# A nanobody on the helix and strands of a DUF4333 domain

The surface this nanobody covers on its target, a DUF4333 domain-containing protein from Luteitalea, is formed by the end of a helix, neighbouring strands and their adjoining loops. Nothing here has been measured: all structures and effects on binding are computed predictions.

Target sequence: MVLLSSLRLPSLVLVASLPMLAGCTQNLNVESIGPSITQGVSDQVGLKLAKVSCPSEPRPLKKDDVFECVGDVEGGGTLRIAVTQTDDTGNITWKVARTEGLLDLSKVEASIVTGLKQQAQVDAKATCGGKWKAAKKGDAFDCNATAPDGTPIPIAVTVTDDQGNVSWETK

Starting nanobody: QLQLVESGGGLVQAGGSLRLSCTASGSTFLMGWFRQGPGKEREFVASILVSVGYIYYVDSVKGRFTISRDNAKNTLYLQMNSLKSEDTAVYYCAARRPIGPDSPLHWGKGTRVTVSS

Here is the predicted structure of the unmutated complex.
């Protein structure tokens, strides 16, 4: 009189399972995007990025999914970079959505040229000395416009916000 | 406020001459002349970028009109030669302190020029 409690029967069902290979995932490889953006910004925009920060959480492969990375520019300023998955297989495109603390000097030059034409009938050329400038609200710098006869027209530029807006005036 | 005072208008026969003056109450970067003929819109005539000396004329007055300045007096002159009946207008002095996207254009009261045939 004493019943033995439970007998564990070892039943081995042989299941052939393959280990998941590293790199075979259904998520977007976000870590490879940073280097691609850094190279693309250098090639297309002429800015050198010190760092690219993308969302670190796993992101499923999904056509038309959009997320934002942040690029820190050497010398100052940041880029907000919109990344779009173009298919369900990990292909992406990206664009600069907006900038912080950066001036597009070509837009400043164009504004000066337009203003001098409209207000003074001067078909001027303008240069601010480059394509991009790191600048903050309240910063000031000079640009140069040139009349058709070579007469110099000095321009004072003031940065009015951190979104790349300026005011300018002849000196 | 910047004030502009014109003088020198009057009645003149075709082929004649007049000299207009405009005195500014302060410094300006751009000074110029506009005119408004009977039943017409105000139109640009000529201008000078004061500190740099760049001058522009509308084609219809080139060779007949000459801009000059007395910097010490803040006074702009318009010498009008070989006047034609189509030059009949009220002539307005205009100025900007600087040139820039937010710089207002200041106006004088105008001086009347009548060219008779």
């Amino acid at each position: 009189m004493v019943l033995l409690s439970s007998l564990r029967l070892p039943s081995l069902v042989l299941v052939a399972s393959l280990p998941m290979l590293a790199g075979c995932t259904q998520n977007l490889n976000v870590e490879s995007i940073g280097p691609s953006i850094t190279q693309g910004v250098s090639d297309q925009v002429g800015l050198k990025l010190a760092k690219v920060s993308c969302p670190s959480e796993p992101r499923p492969l999904k056509k038309d999914d959009v997320f934002e990375c942040v690029g820190d520019v050497e010398g100052g300023g940041t880029l907000r970079i919109a990344v779009t998955q173009t298919d369900d297989t990990g292909n992406i495109t990206w664009k600069v959505a907006r900038t912080e603390g950066l001036l597009d000097l070509s837009k400043v030059e164009a504004s000066i040229v337009t203003g001098l034409k409209q207000q003074a009938q001067v078909d001027a050329k303008a240069t601010c000395g480059g394509k991009w400038k790191a600048a903050k609200k309240g910063d000031a710098f000079d640009c140069n416009a040139t009349a058709p006869d070579g007469t110099p027209i000095p321009i004072a530029v003031t940065v009015t916000d951190d979104q790349g807006n300026v005011s300018w005036e002849t000196k | 406020q910047l004030q502009l005072v014109e003088s020198g208008g009057g009645l003149v026969q075709a082929g004649g001459s007049l000299r207009l003056s405009c005195t500014a109450s302060g410094s300006t970067f751009l000074m110029g002349w506009f005119r408004q003929g009977p039943g017409k819109e105000r139109e640009f005539v000529a201008s000078i970028l004061v500190s740099v000396g760049y001058i522009y004329y509308v084609d219809s007055v080139k060779g007949r009109f000459t801009i000059s300045r007395d910097n010490a007096k803040n006074t702009l002159y318009l010498q009008m030669n070989s006047l034609k009946s189509e030059d009949t207008a009220v002539y307005y002095c205009a100025a900007r302190r600087p040139i820039g996207p937010d710089s207002p254009l200041h106006w004088g009261k105008g001086t009347r020029v009548t060219v008779s045939s």

Numbering runs sequentially along each chain, without an antibody scheme. The target's helix supplies L116, Q119 and A120, followed by Q121 and V122 in a loop. Its strands carry A147, T151 to I153, and S167 to T170.

Initially, binder residues 98 to 101 lie against the helix and the last strand, while binder L49, V52 and Y54 cover the target from A147 to I153. Each trial modifies the best design so far, called the current lead.

## Trial 1: L49W

The binder with L49W is predicted to underperform the starting design by a wide margin. Leucine rests against the target's I153, whereas the tryptophan variant cannot be placed reliably. The double ring may be too bulky for this spot, and L49 stays.

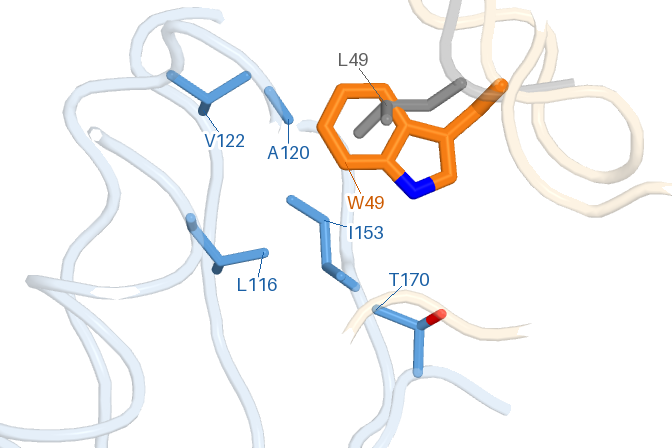
L49W beside target L116, A120, V122 and I153, with the old side chain gray, the new one orange and target residues blue. The close-ups each come from a single predicted structure, whose polar contacts are dashed; the discussion ignores those that don't recur across predictions.

## Trial 2: S51K

Carrying S51K, the binder is predicted to bind far better and becomes the current lead. Serine only grazes the target's K171, and lysine finds no lasting partner, although binder F29 gains contact with target I153. These contacts do not readily explain so large a gain.

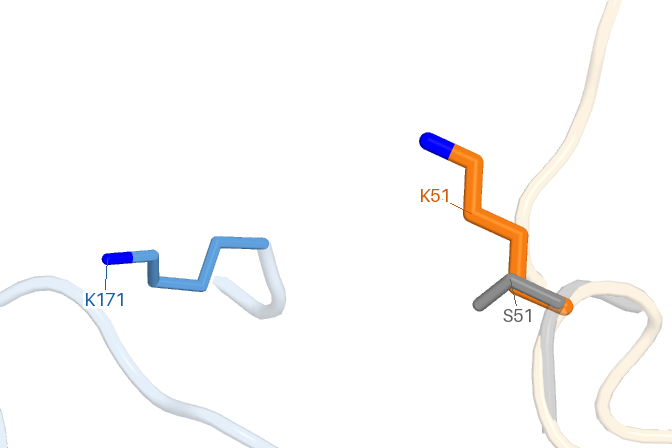
S51K near target K171.

## Trial 3: L30F + G100Y

The L30F + G100Y variant loses much of its predicted affinity and is dropped. F30 keeps leucine's contact with target A120 and adds Q119. Y100 gives up glycine's backbone hydrogen bond to target Q119, instead lying against G115, Q119 and W168 and bonding to the W168 backbone. Contacts also rearrange around binder V52 and Y54, so the added bulk may disturb the wider fit.

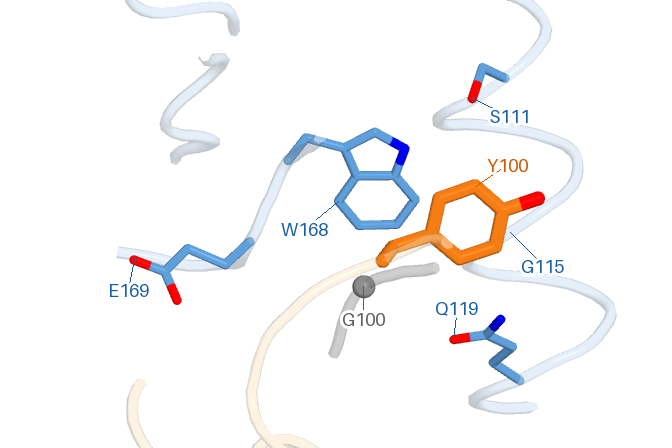
G100Y among target G115, Q119 and W168.

## Trial 4: Y54D + I99L

The modelled outcome of Y54D + I99L is a large loss. In the current lead, Y54 covers target V122 and A147 to D149, while I99 bridges the target's helix (L116, Q119) and strand (W168, T170). The variant has no dependable binding position. Losing an aromatic face, placing an acid near target D149 or reshaping residue 99 could each contribute.

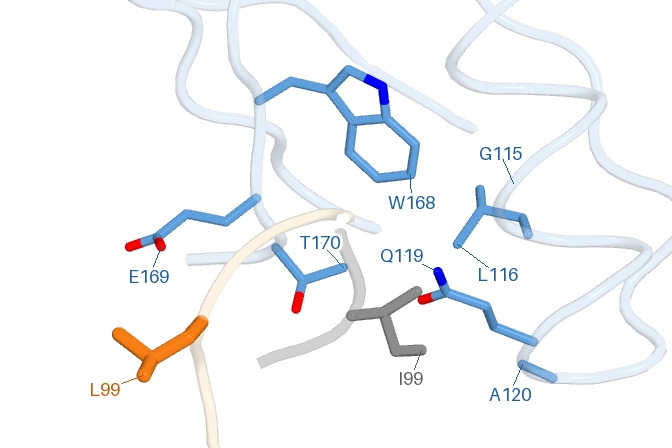
I99L, overlaid on the earlier pose, among target L116, Q119, W168 and T170.

## Trial 5: R96S + P98K

Predicted binding improves after R96S + P98K, and both replacements enter the current lead. S96 gives up arginine's contact with target Q119, K98 touches target E169 as proline does, and binder S47 gains a hydrogen bond to the target's A120 backbone. Lysine may suit its acidic neighbour, but no salt bridge appears, and neither replacement can be credited alone.

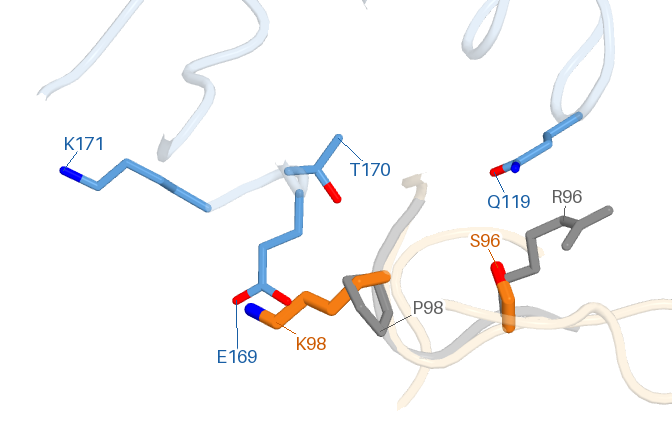
R96S and P98K near target Q119 and E169.

## Trial 6: F29T + P101A

Under F29T + P101A, computed affinity goes down. T29 scarcely reaches target T170, where the phenylalanine rests. A101 trades proline's packing against target W168 for a backbone hydrogen bond to it and contact with S167. Binder K98 gains a salt bridge to target E169, but binder S47 and D102 lose their hydrogen bonds to target A120 and S167, respectively.

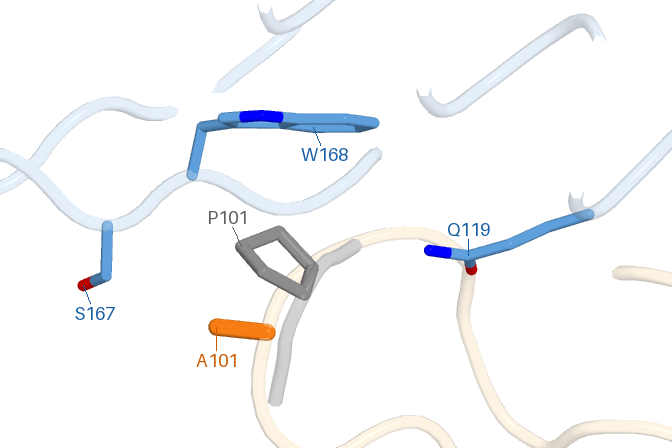
P101A beside target S167 and W168.

## Trial 7: R97E + K98P

The binder with R97E + K98P is expected to fall far short of the current lead. Neither residue at 97 holds a target contact, and the restored proline still touches target E169. Binder D102 loses its bond to target S167, but the contacts explain little. One possibility is that a more negative loop is unwelcome beside E169.

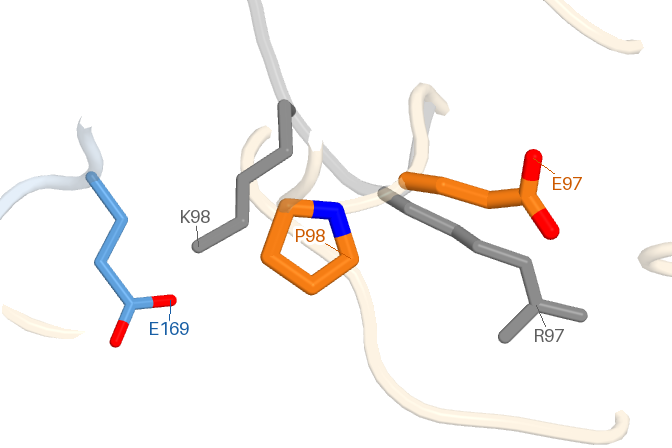
R97E and K98P near target E169, with the old binder overlaid on the new pose.

## Trial 8: I99Y

Carrying I99Y, the binder is predicted to bind far worse. Tyrosine touches the same target residues as isoleucine (L116, Q119, W168 and T170), but the backbone hydrogen bonds to T170 vanish and the binder shifts. The larger ring probably keeps the loop's backbone from settling against the strand.

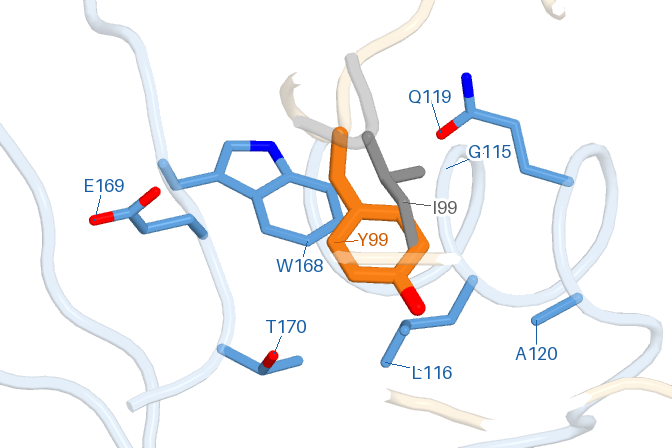
I99Y among target L116, Q119, W168 and T170, with the old binder overlaid on the new pose.

## Trial 9: L30I

The L30I variant loses predicted affinity. Both isomers touch target A120, but binder S47 loses its hydrogen bond to that residue, while binder Y54 picks up target T151. Isoleucine branches closer to the backbone than leucine, which may fit the helix end less well.

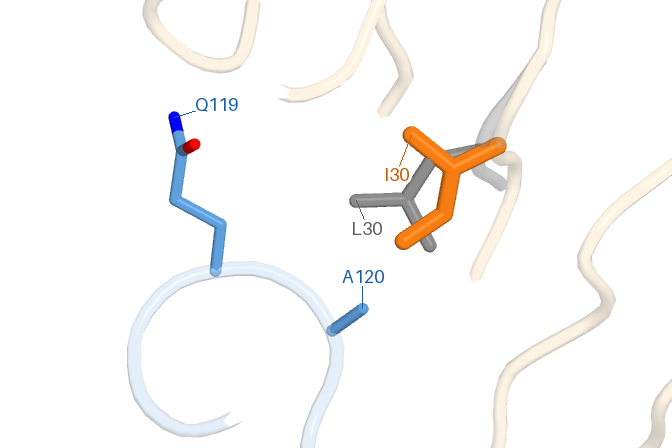
L30I beside target Q119 and A120.

## Trial 10: V52L + S103R

The computed outcome of V52L + S103R is essentially no change, so the current lead stands. L52 keeps valine's contact with target T151 and adds I153. R103 forms a salt bridge with target E169, which serine only brushes. Extra contacts need not help, perhaps because burying and ordering side chains also has a cost.

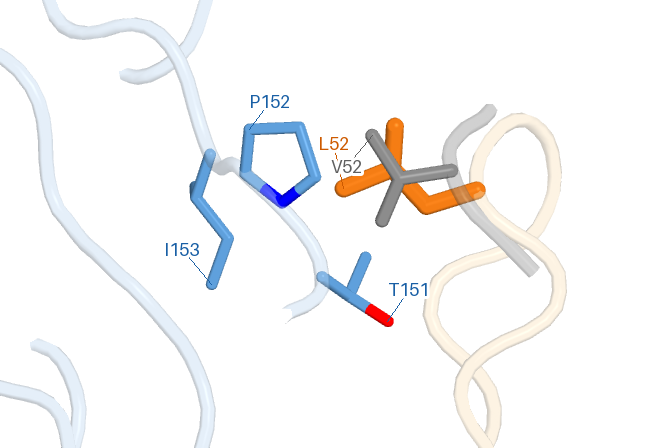
V52L beside target T151, P152 and I153.

## Trial 11: P101L

Modelled binding deteriorates after P101L. Leucine keeps the contact with target W168 and, having the backbone NH that proline lacks, can also hydrogen bond to it. Yet binder D102 loses its bond to target S167. Proline's rigidity may be worth more to this loop than the new bond.

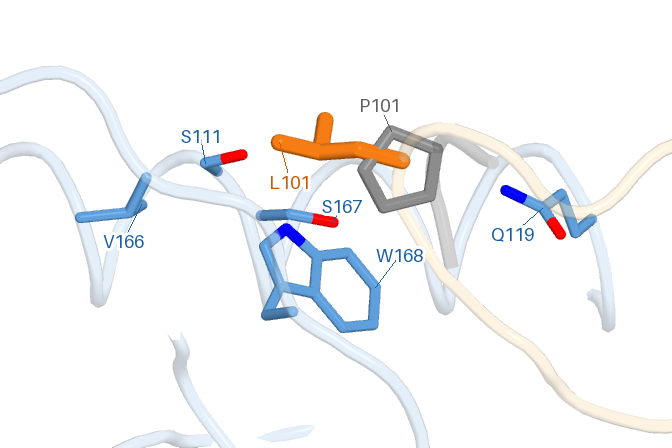
P101L near target Q119, S167 and W168.

## Trial 12: L30V + Y54L

Under L30V + Y54L, predicted affinity goes down. V30 still meets target A120, but L54 touches only target T151, abandoning tyrosine's spread over V122 and A147 to D149. Binder Y56 moves from target Q121 to V122. Either the reduced coverage or valine's isoleucine-like branching could be responsible.

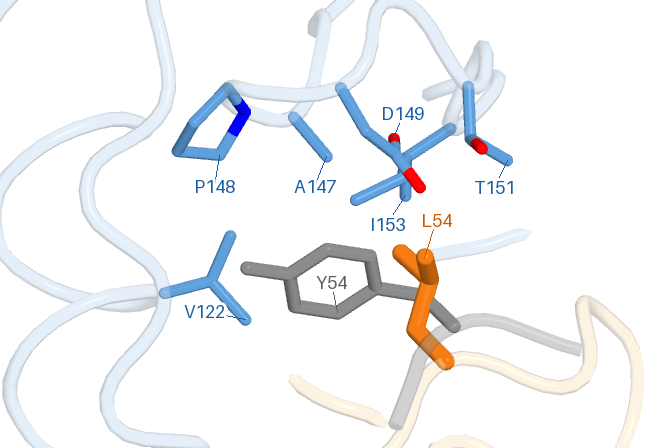
Y54L among target V122, A147, P148, D149 and T151.

## Trial 13: G100T

The binder with G100T is predicted to underperform the current lead. Threonine preserves the backbone bond to target Q119 and touches E169, which also gains a salt bridge from binder K98. However, binder D102 lets go of target S167. The loop may need a conformation that glycine adopts more easily.

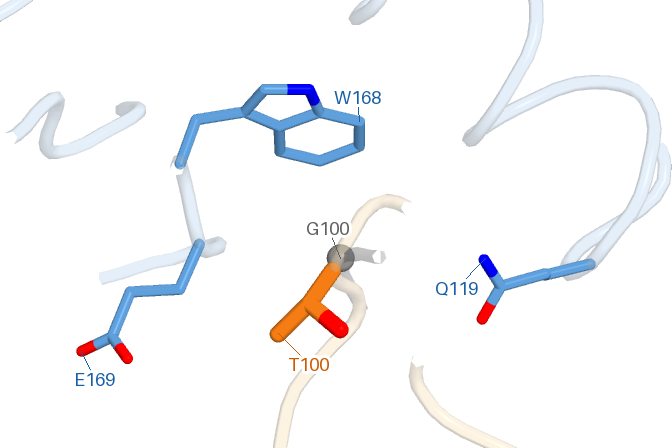
G100T among target Q119, W168 and E169.

## Trial 14: Y54S + P101F

Carrying Y54S + P101F, the binder is expected to bind far worse. Serine hardly reaches target A147 and D149, leaving most of tyrosine's patch uncovered. F101 lies against target S167 and W168 and bonds to the W168 backbone, but binder D102 again loses its hydrogen bond. Both replacements may contribute.

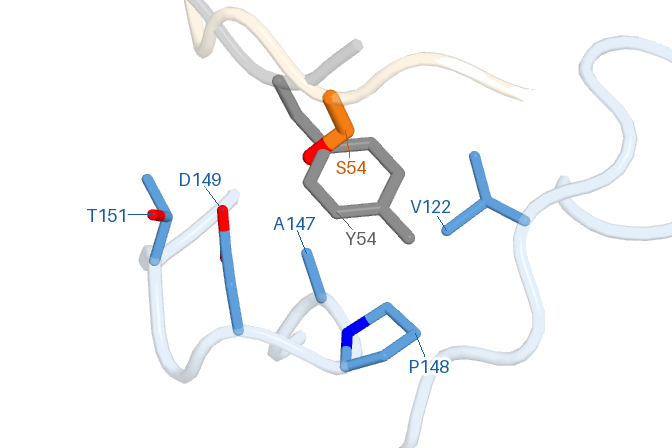
Y54S facing target V122, A147, P148 and D149.

## Trial 15: F29Y + L30F

The F29Y + L30F variant gains predicted affinity and becomes the current lead. The two positions keep their target partners, T170 and A120. Binder K51, Y54 and I99 add contacts with target K171, T151 and A120, respectively, suggesting a snugger fit despite the loss of binder S47's hydrogen bond. The credit cannot be divided, but F30 is evidently acceptable here, which casts suspicion on G100Y in trial 3.

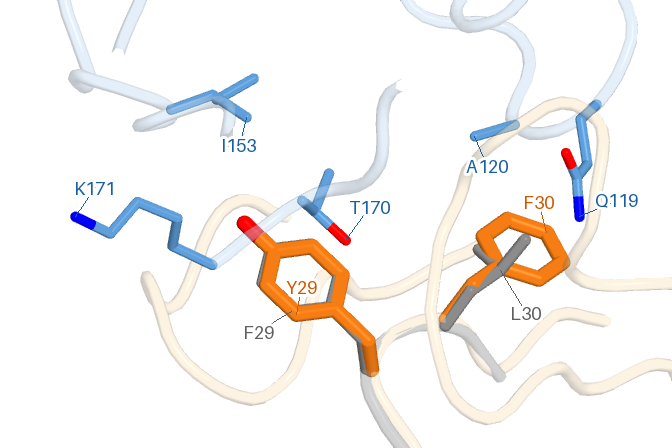
F29Y and L30F near target A120, T170 and K171.

## Trial 16: L49M + K51T

The predicted outcome of L49M + K51T is no appreciable change, and neither is kept. Flexible, nonpolar methionine reproduces leucine's contacts with target V122 and I153. By now K51 rests on target K171 and hydrogen bonds to its backbone, whereas threonine only skims it, so that interaction appears dispensable.

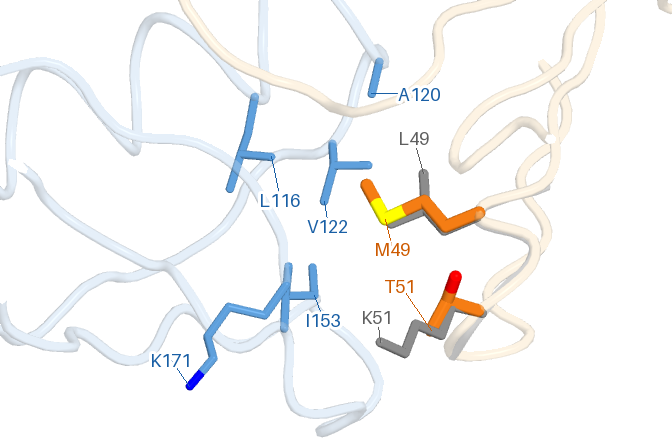
L49M and K51T near target V122, I153 and K171.

## Trial 17: Y54R + S103G

Computed binding deteriorates sharply after Y54R + S103G. Arginine forms a salt bridge with target D149 but forfeits tyrosine's contacts with V122, A147, P148 and T151. G103 loses serine's backbone hydrogen bond to target Q119. The charge pair seemingly cannot repay these combined losses.

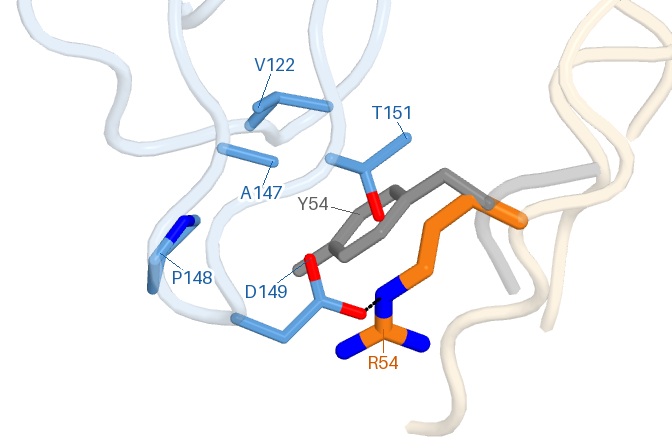
Y54R among target V122, A147, P148, D149 and T151.

## Trial 18: G100H + P101S

Under G100H + P101S, modelled affinity goes down. H100 keeps the bond to target Q119 and touches E169, while S101 stays against target W168 and adds hydrogen bonds to its backbone. Binder D102 and S103, however, lose their bonds to target S167 and Q119, suggesting that glycine and proline help position the residues after them.

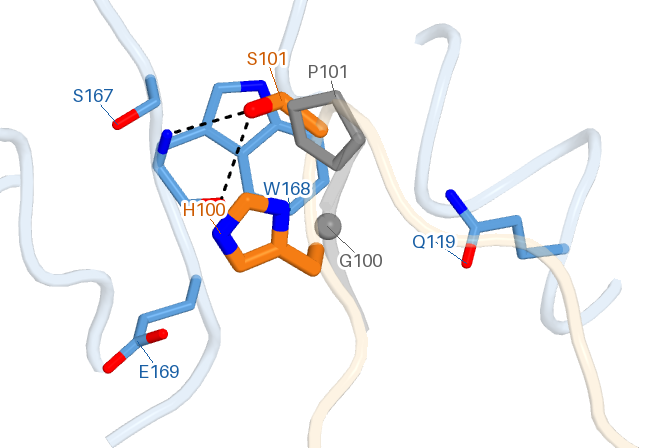
G100H and P101S among target Q119, S167, W168 and E169.

## The final design and what the target asks of a binder

The highest-ranked variant is that of trial 15, carrying F29Y + L30F + S51K + R96S + P98K. It is predicted to bind far better than the start, with a confidently modelled interface.

Final sequence: QLQLVESGGGLVQAGGSLRLSCTASGSTYFMGWFRQGPGKEREFVASILVKVGYIYYVDSVKGRFTISRDNAKNTLYLQMNSLKSEDTAVYYCAASRKIGPDSPLHWGKGTRVTVSS

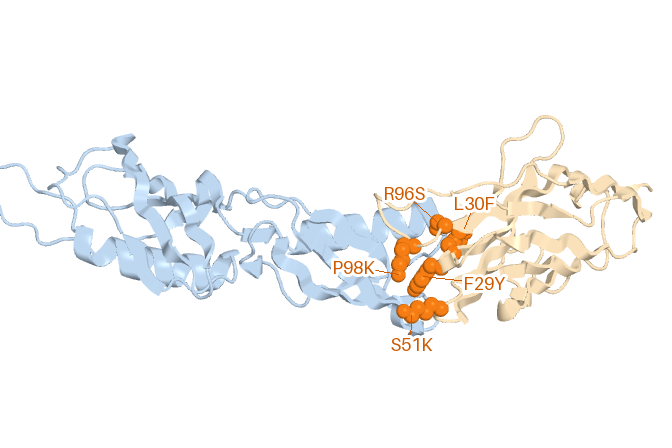
The final complex, with the target pale blue, the binder pale orange and side chains that differ from the start as orange spheres.

The predictions favor two anchors on the binder. Isoleucine at 99 fits between the target's helix and last strand while its backbone bonds to target T170. Tyrosine at 54 spreads over target V122, A147 to D149 and T151. Every variant lacking this tyrosine fares worse, though each also carries a second replacement.

Around these anchors, the predictions favor glycine at binder position 100 and proline at 101, with D102 reaching target S167. They also favor an aromatic pair at 29 and 30, leucine or methionine at 49, and S96 with a positive R97 and K98 near target E169. At 51, lysine is much preferred to serine, although threonine does about as well alongside M49.

The things to avoid are large rings at 49 or 99, branching next to the backbone at 30, and a shift toward negative charge at 97 and 98. On this surface, a new hydrogen bond or salt bridge is generally not predicted to make up for lost packing or a disturbed loop.